# Minibinder design review: a Bradyrhizobium AlpA family transcriptional regulator

Target sequence: MSIVFLRLPAVKERTGLKETTIYKGIAERTFPPSIPLTERCVGWREDQIVAWCEAKAEGRAIRFDAPAPAKRKRLRA

Starting binder: GPNLPHSVEDVFVRLKAGESEELVREYFGTKAEAEYILRRLERMAREDPDPDIRRIIRAMRRIVRDHPQ

Backbone model:
């Protein structure tokens, strides 16, 4: 299967989560982190969102990699 | 410009993890960029009142206030 990226509105629709809940999960490594697609936008891998949804549906704990935040000012220097 | 979704996520995660306000302030090139992120966080808090986001908003208000540009 090819890699598909979802943007925030699609992530919210598929998970039913509020934006705050998504960011808390990313910080706690219990939700997939976003991936920078350009300097101005991010996306989530669909397969990771599916894995999260499946774990939740089955009552399983799941962990994800630490987020990869933008470094200080390199996008704006 | 200041409308980057990644920037809101990064700011939320870094401030929740306890990163210094000085380092987070340096993420922004202008006060306007910081203000945009603050407005996004405030909207999120209206939809989902949460102690973490309230604490992050207080930090972000200081970051905006103290931003030199």

Every structure and outcome here is computed, with no laboratory measurement behind it.

## The binder's helices and the target's tail

Round 1 combines p.His6Phe, p.Asp10Gln and p.Lys16Phe. Binder His6 rests on target Val42, Asp10 grazes target Ala70, and Lys16 lies against target Ala27 and forms a salt bridge with Glu28. After these changes, the binder is predicted to gain affinity, and it becomes the parent sequence. Phe16 covers target Lys24, Ala27 and Glu28, while Phe6 has no stable partner and Gln10 only skims the tail. An aromatic ring over these side chains' carbon atoms may outweigh the lost salt bridge, though no change is isolated.

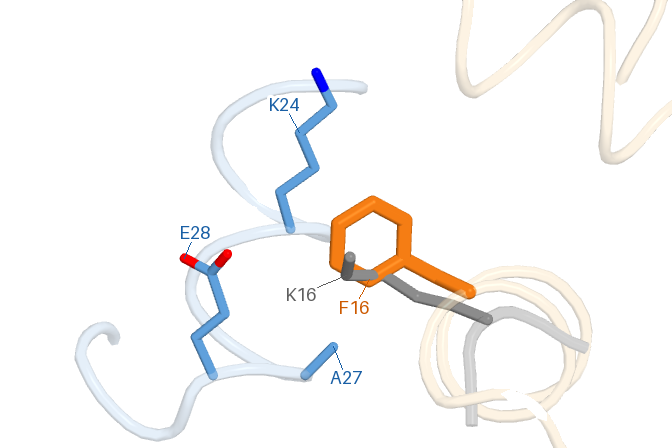
Binder p.Lys16Phe, old side chain gray and new orange, with target Lys24, Ala27 and Glu28 in blue. In every panel, a dashed line is a polar contact in that particular model; the text goes by what most predictions agree on, which may be fewer bonds.

Round 2 introduces p.Tyr27Leu and p.Ile53Leu. Binder Tyr27 brushes target Ala70 and Arg72, and Ile53 brushes target Thr20. The pair may make the binder more potent, according to the prediction, and both are kept. Leu27 settles on target Ala70, binder Glu33 gains a salt bridge to target Arg72, and Leu53 stays peripheral. A smaller side chain at 27 possibly lets the tail approach more closely.

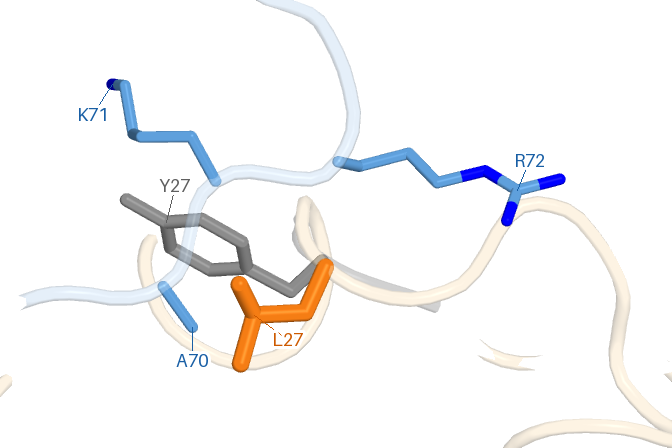
Binder p.Tyr27Leu beside target Ala70, Lys71 and Arg72.

Round 3 makes p.Ser20Ala and p.Ala34Leu, at positions with no lasting target contact. For predicted binding the pair is neutral, so the parent sequence stands. Neither new residue reaches the target. The pose shifts, with binder Ser7 engaging target Glu39 and Arg40 while Glu9 leaves target Ile26 and Ser34, and these effects may cancel.

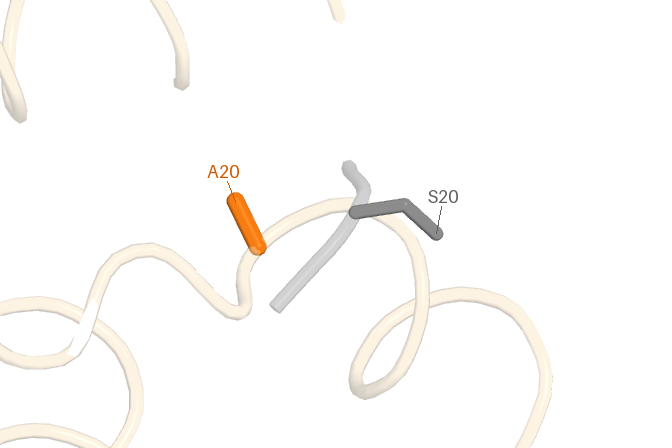
Binder p.Ser20Ala, with the old binder overlaid on the new pose and no target residue near enough to draw.

## The face around target Tyr23

Round 4 brings p.Ser7Pro, p.Phe12Leu and p.Phe28Ala. Binder Ser7 grazes target Val42, Phe12 spans target Thr20, Tyr23 and Lys24, and Phe28 has no regular contact. Against the parent sequence, the computed result is worse, and the set is discarded. Pro7 nestles against target Glu39 through Val42, but Leu12 retains only Tyr23, and Ala28 makes no contact. The reduced coverage at 12 is a plausible cost.

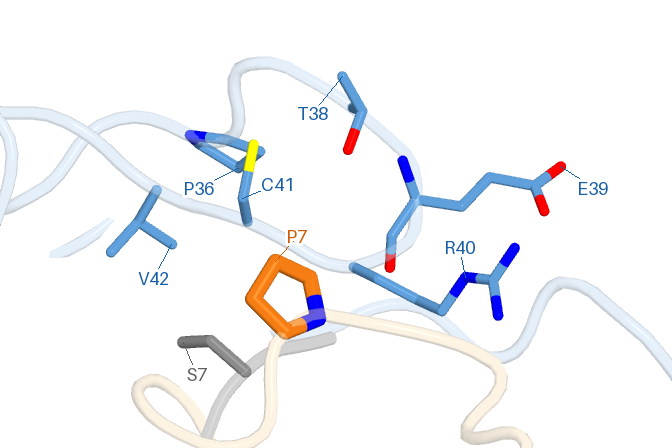
Binder p.Ser7Pro with target Pro36 and Thr38 through Val42.

Round 5 tests p.Val8Ile, p.Phe12Leu and p.Leu27Ile. Binder Val8 and Phe12 both lean on target Tyr23, and Leu27 on target Ala70. This variant is dropped, with weaker binding predicted. Ile8 loses its contact, Leu12 again reaches only Tyr23, and Ile27 trades packing for a backbone hydrogen bond to target Arg72. Thinner packing at any of these sites could be responsible.

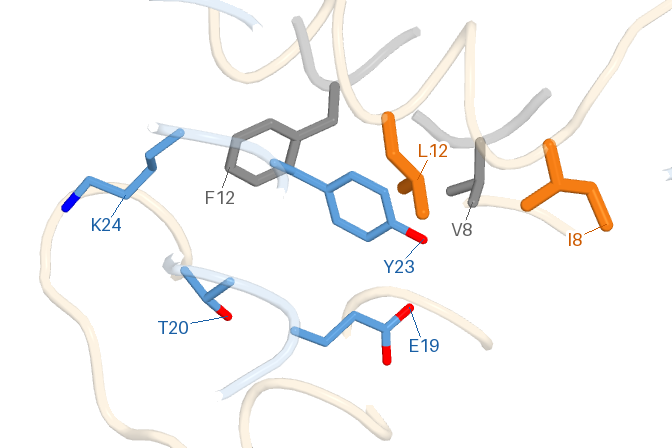
Binder p.Phe12Leu and p.Val8Ile facing target Glu19, Thr20, Tyr23 and Lys24.

Round 6 pairs p.Phe12Leu, at the ring covering target Thr20, Tyr23 and Lys24, with p.Ala34Leu, away from the interface. The binder is expected to suffer a large loss in affinity, and neither change is kept. Leu12 holds only Tyr23, the pose moves, and binder Leu27 leaves target Ala70. Since p.Ala34Leu was tolerated in round 3, suspicion falls on position 12.

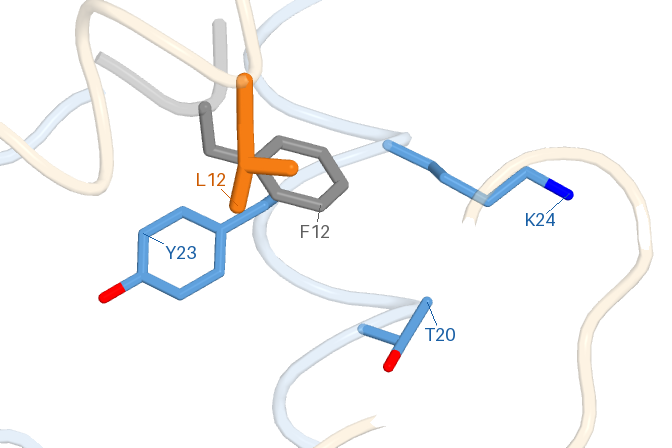
Binder p.Phe12Leu near target Thr20, Tyr23 and Lys24.

Round 7 joins p.Glu9Lys to p.Phe12Leu. Binder Glu9 touches target Tyr23 and Ile26 and hydrogen-bonds to Ser34, beside Phe12 on the same target helix. The modelled binder is far less potent than the parent sequence and is set aside. In a shifted pose, Lys9 forms a salt bridge with target Glu19, Leu12 keeps only Tyr23, and binder Phe16 slips off target Ala27 and Glu28. The new charge pair apparently cannot repay the lost contacts.

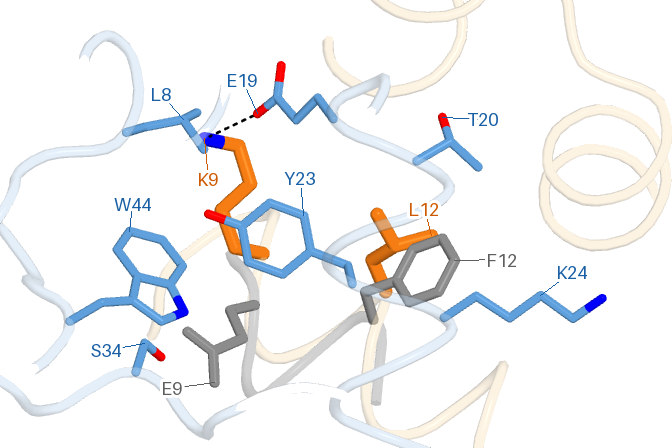
Binder p.Glu9Lys and p.Phe12Leu among target Glu19, Thr20, Tyr23, Lys24, Ser34 and Trp44.

## The target's tail and Glu39–Val42 segment

Round 8 restores starting residues through p.Gln10Asp, p.Phe16Lys and p.Leu27Tyr. Binder Gln10 hydrogen-bonds to the target's Ala68 backbone and shares Ala70 with Leu27, while Phe16 covers target Lys24, Ala27 and Glu28. For predicted binding the reversal is detrimental, and it is not adopted. Asp10 detaches, Lys16 keeps only Ala27, and the salt bridge from binder Glu33 to target Arg72 disappears. Tyr27 still meets Ala70 and adds a backbone bond to target Lys73, so the cost may lie more in the shorter reach at 10 or the missing ring at 16.

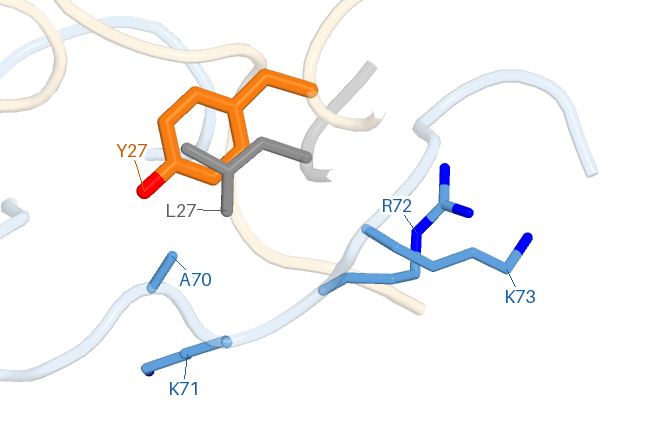
Binder p.Leu27Tyr alongside target Ala70 through Lys73.

Round 9 applies p.Ser7Pro, p.Gly29Leu and p.Glu35Arg. Binder Ser7 skims target Val42, Gly29 skims target Arg72, and Glu35 has no stable partner. The computed comparison comes out better, making this the parent sequence. The pose adjusts and Pro7 fits against target Glu39, Arg40, Cys41 and Val42, while Leu29 and Arg35 add little direct contact. Binder Phe12 leaves target Thr20, and Val13 gains target Tyr23 and Pro67. Proline's rigid ring plausibly helps, a benefit that its companion changes may have masked in round 4.

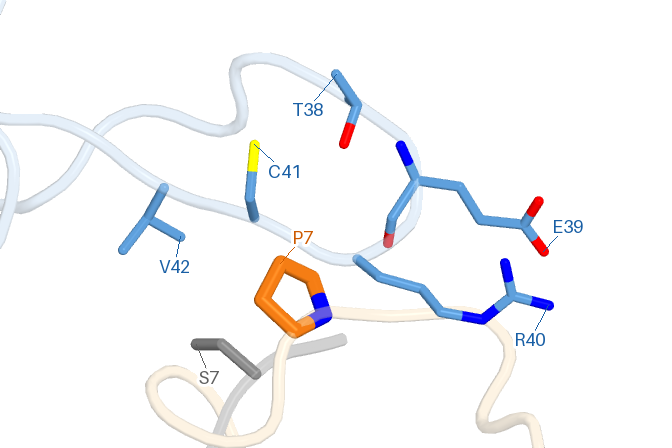
Binder p.Ser7Pro against target Thr38 through Val42.

## Target Tyr23 and the surrounding rim

Round 10 repeats p.Phe12Leu and p.Ala34Leu on the current parent sequence, where Phe12 touches only target Tyr23 and Ala34 remains off the interface. The variant is dropped, as it is predicted to bind much more weakly. Leu12 still meets Tyr23 and Leu34 meets nothing, so the contacts do not explain the loss.

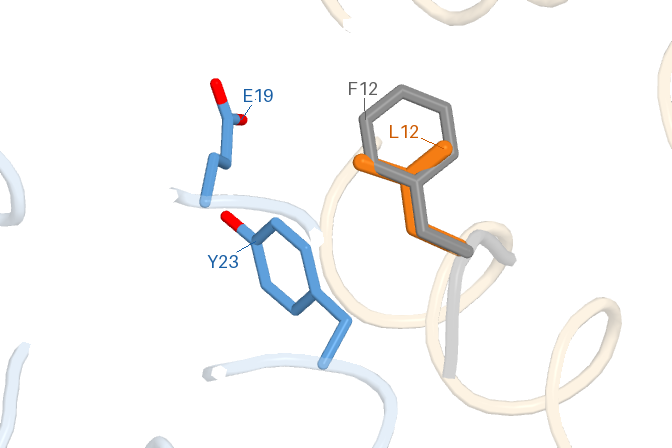
Binder p.Phe12Leu with target Glu19 and Tyr23.

Round 11 couples p.Phe12Leu, opposite target Tyr23, with p.Ala17Met, where alanine grazes target Ala27. Predicted affinity falls, and the parent sequence stays. Leu12 keeps Tyr23 and Met17 reaches target Ala27 and Pro67, but binder Pro7 loses target Glu39 and Arg40. Extra packing at the rim seemingly fails to compensate.

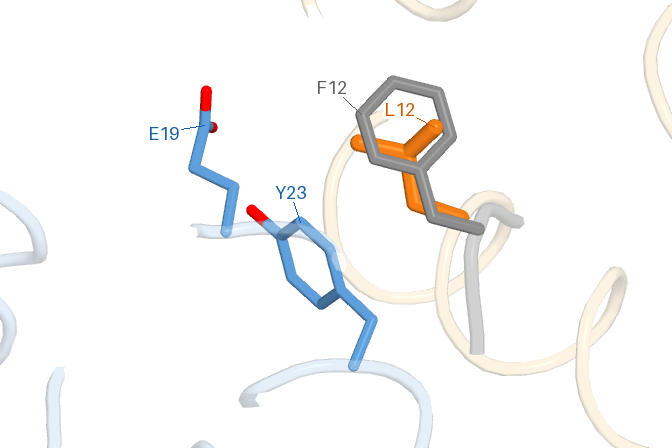
Binder p.Phe12Leu next to target Glu19 and Tyr23.

Round 12 makes p.Phe12Leu and p.Met60Leu. Binder Phe12 rests on target Tyr23, and Met60 has no lasting contact. The changes may render the binder far less potent, by prediction, and are discarded. Both positions keep their contact patterns, yet binder Leu27 releases target Ala70 and Lys71. Perhaps the aromatic ring at 12 helps seat the whole binder.

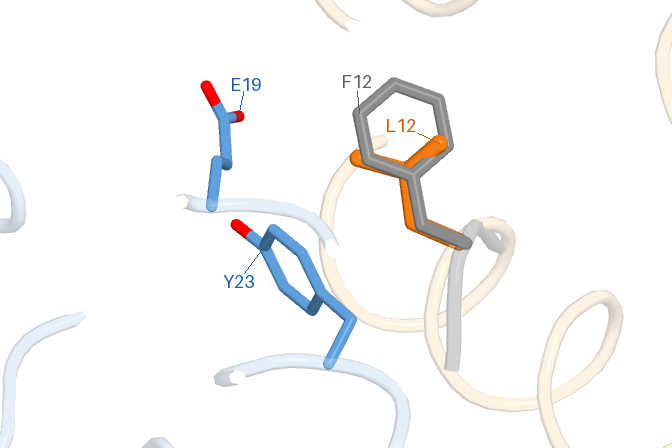
Binder p.Phe12Leu opposite target Glu19 and Tyr23.

Round 13 tries p.Gly1Ser and p.Phe28Ala. Binder Gly1 has no steady partner, and Phe28 brushes target Arg72. The predicted effect on binding is neutral, leaving the parent sequence in place. Ser1 stays free, and Ala28 hydrogen-bonds to Arg72 through its backbone, suggesting that this ring is dispensable.

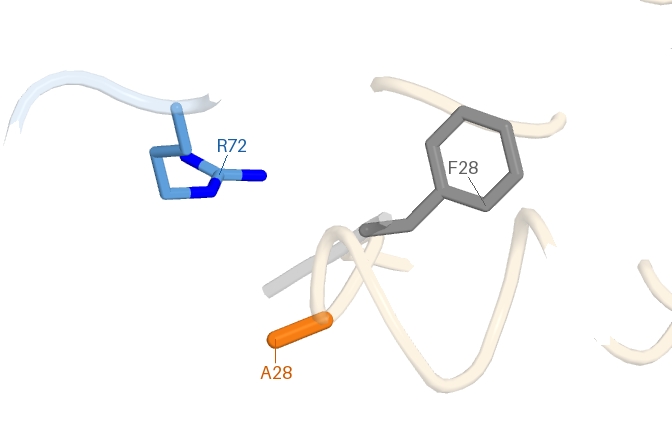
Binder p.Phe28Ala beside target Arg72.

Round 14 groups p.Phe12Leu, p.Ala34Leu and p.Ile56Val, and of the old residues only Phe12 contacts the target, at Tyr23. The computed result is far worse than the parent sequence, and none is kept. Leu12 retains Tyr23 and the other two stay clear of the target, but binder Pro7 again loses target Glu39 and Arg40. Leucine may substitute poorly in a pairing of aromatic rings.

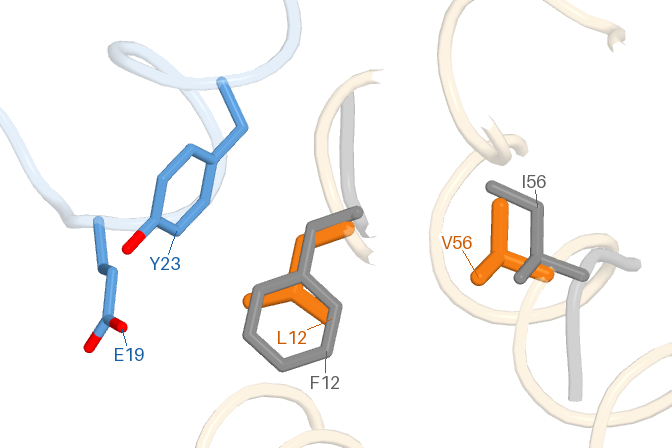
Binder p.Phe12Leu and p.Ile56Val, with target Glu19 and Tyr23.

## The binder's N-terminal loop

Round 15 combines p.Gly1Ser and p.Ser20Ala, where neither old residue holds the target. This variant is a keeper, with stronger binding predicted. Ser1 forms a backbone-to-backbone hydrogen bond with target Arg40, and binder Asp52 closes onto target Lys24. Ala20 makes no contact but might stabilize its helix. Each change appeared earlier in a neutral round, so the gain may depend on their combination.

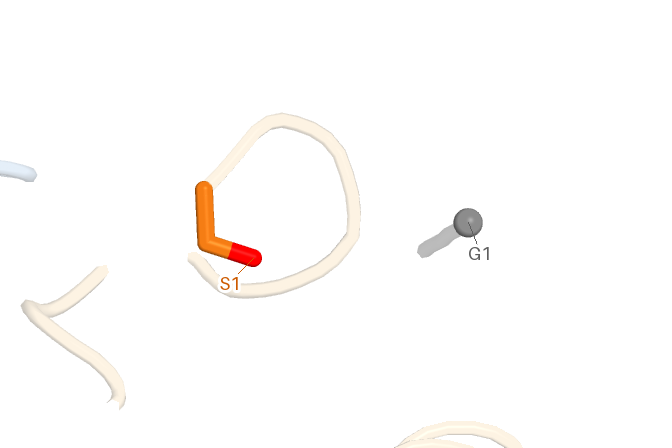
Binder p.Gly1Ser, with the old binder overlaid on the new pose and no target residue near enough to draw.

Round 16 introduces p.Pro7Met, p.Phe16Glu and p.Leu29Tyr. Binder Pro7 sits on target Glu39 through Val42, Phe16 on target Thr20, Tyr23 and Lys24, and Leu29 grazes target Arg72. Predicted affinity drops sharply, and the parent sequence is retained. The pose shifts, leaving Met7 just touching target Leu75 and Glu16 on target Ala27 alone, although Tyr29 gains target Arg72 and Lys73. Removing two packing sites together is the likely cause.

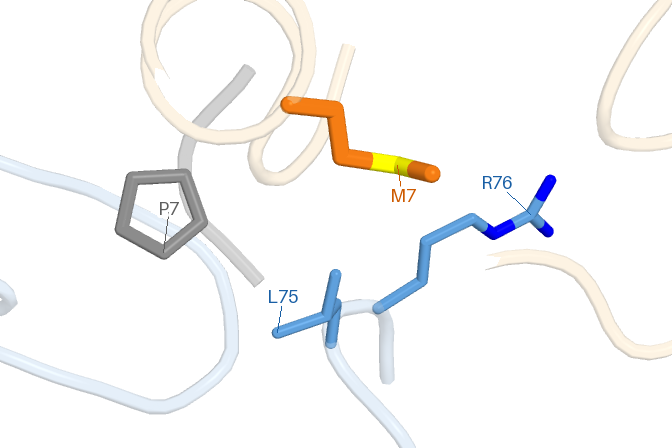
Binder p.Pro7Met near target Leu75 and Arg76, with the old binder overlaid on the new pose.

## What the target wants

The best design comes from round 15 and carries the changes of rounds 1, 2, 9 and 15. Its modelled interface is confident, and it is predicted to bind far better than the start.

Final binder: SPNLPFPVEQVFVRLFAGEAEELVRELFLTKAEARYILRRLERMAREDPDPDLRRIIRAMRRIVRDHPQ

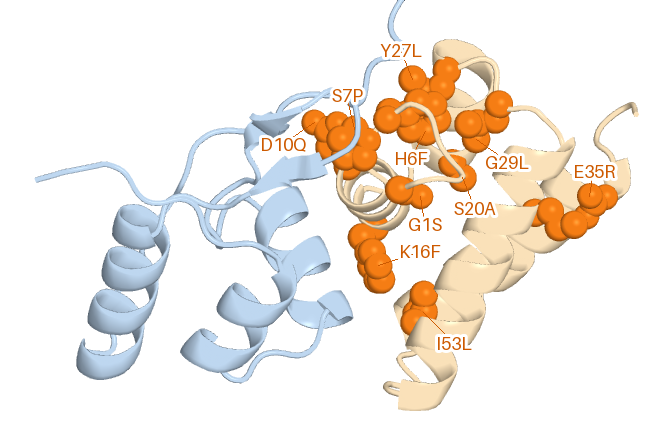
The final complex, target pale blue and binder pale orange, with side chains that differ from the start as orange spheres.

The predictions favor hydrophobic coverage of the target helix around Tyr23, with aromatic binder residues at 12 and 16 supported by Val13 and Met44. Acidic binder Asp50 and Asp52 pair with target Lys24. On the flanks, they favor a compact Pro7 against target Glu39 through Val42, and Gln10, Leu27 and Glu33 along the tail, supplying a hydrogen bond, packing and a salt bridge respectively.

The clearest thing to avoid is leucine at binder position 12: it is never tested alone, but every variant carrying it is predicted to bind more weakly. Charged residues at 16 and methionine at 7 also look unfavorable, although that evidence likewise comes from combined changes.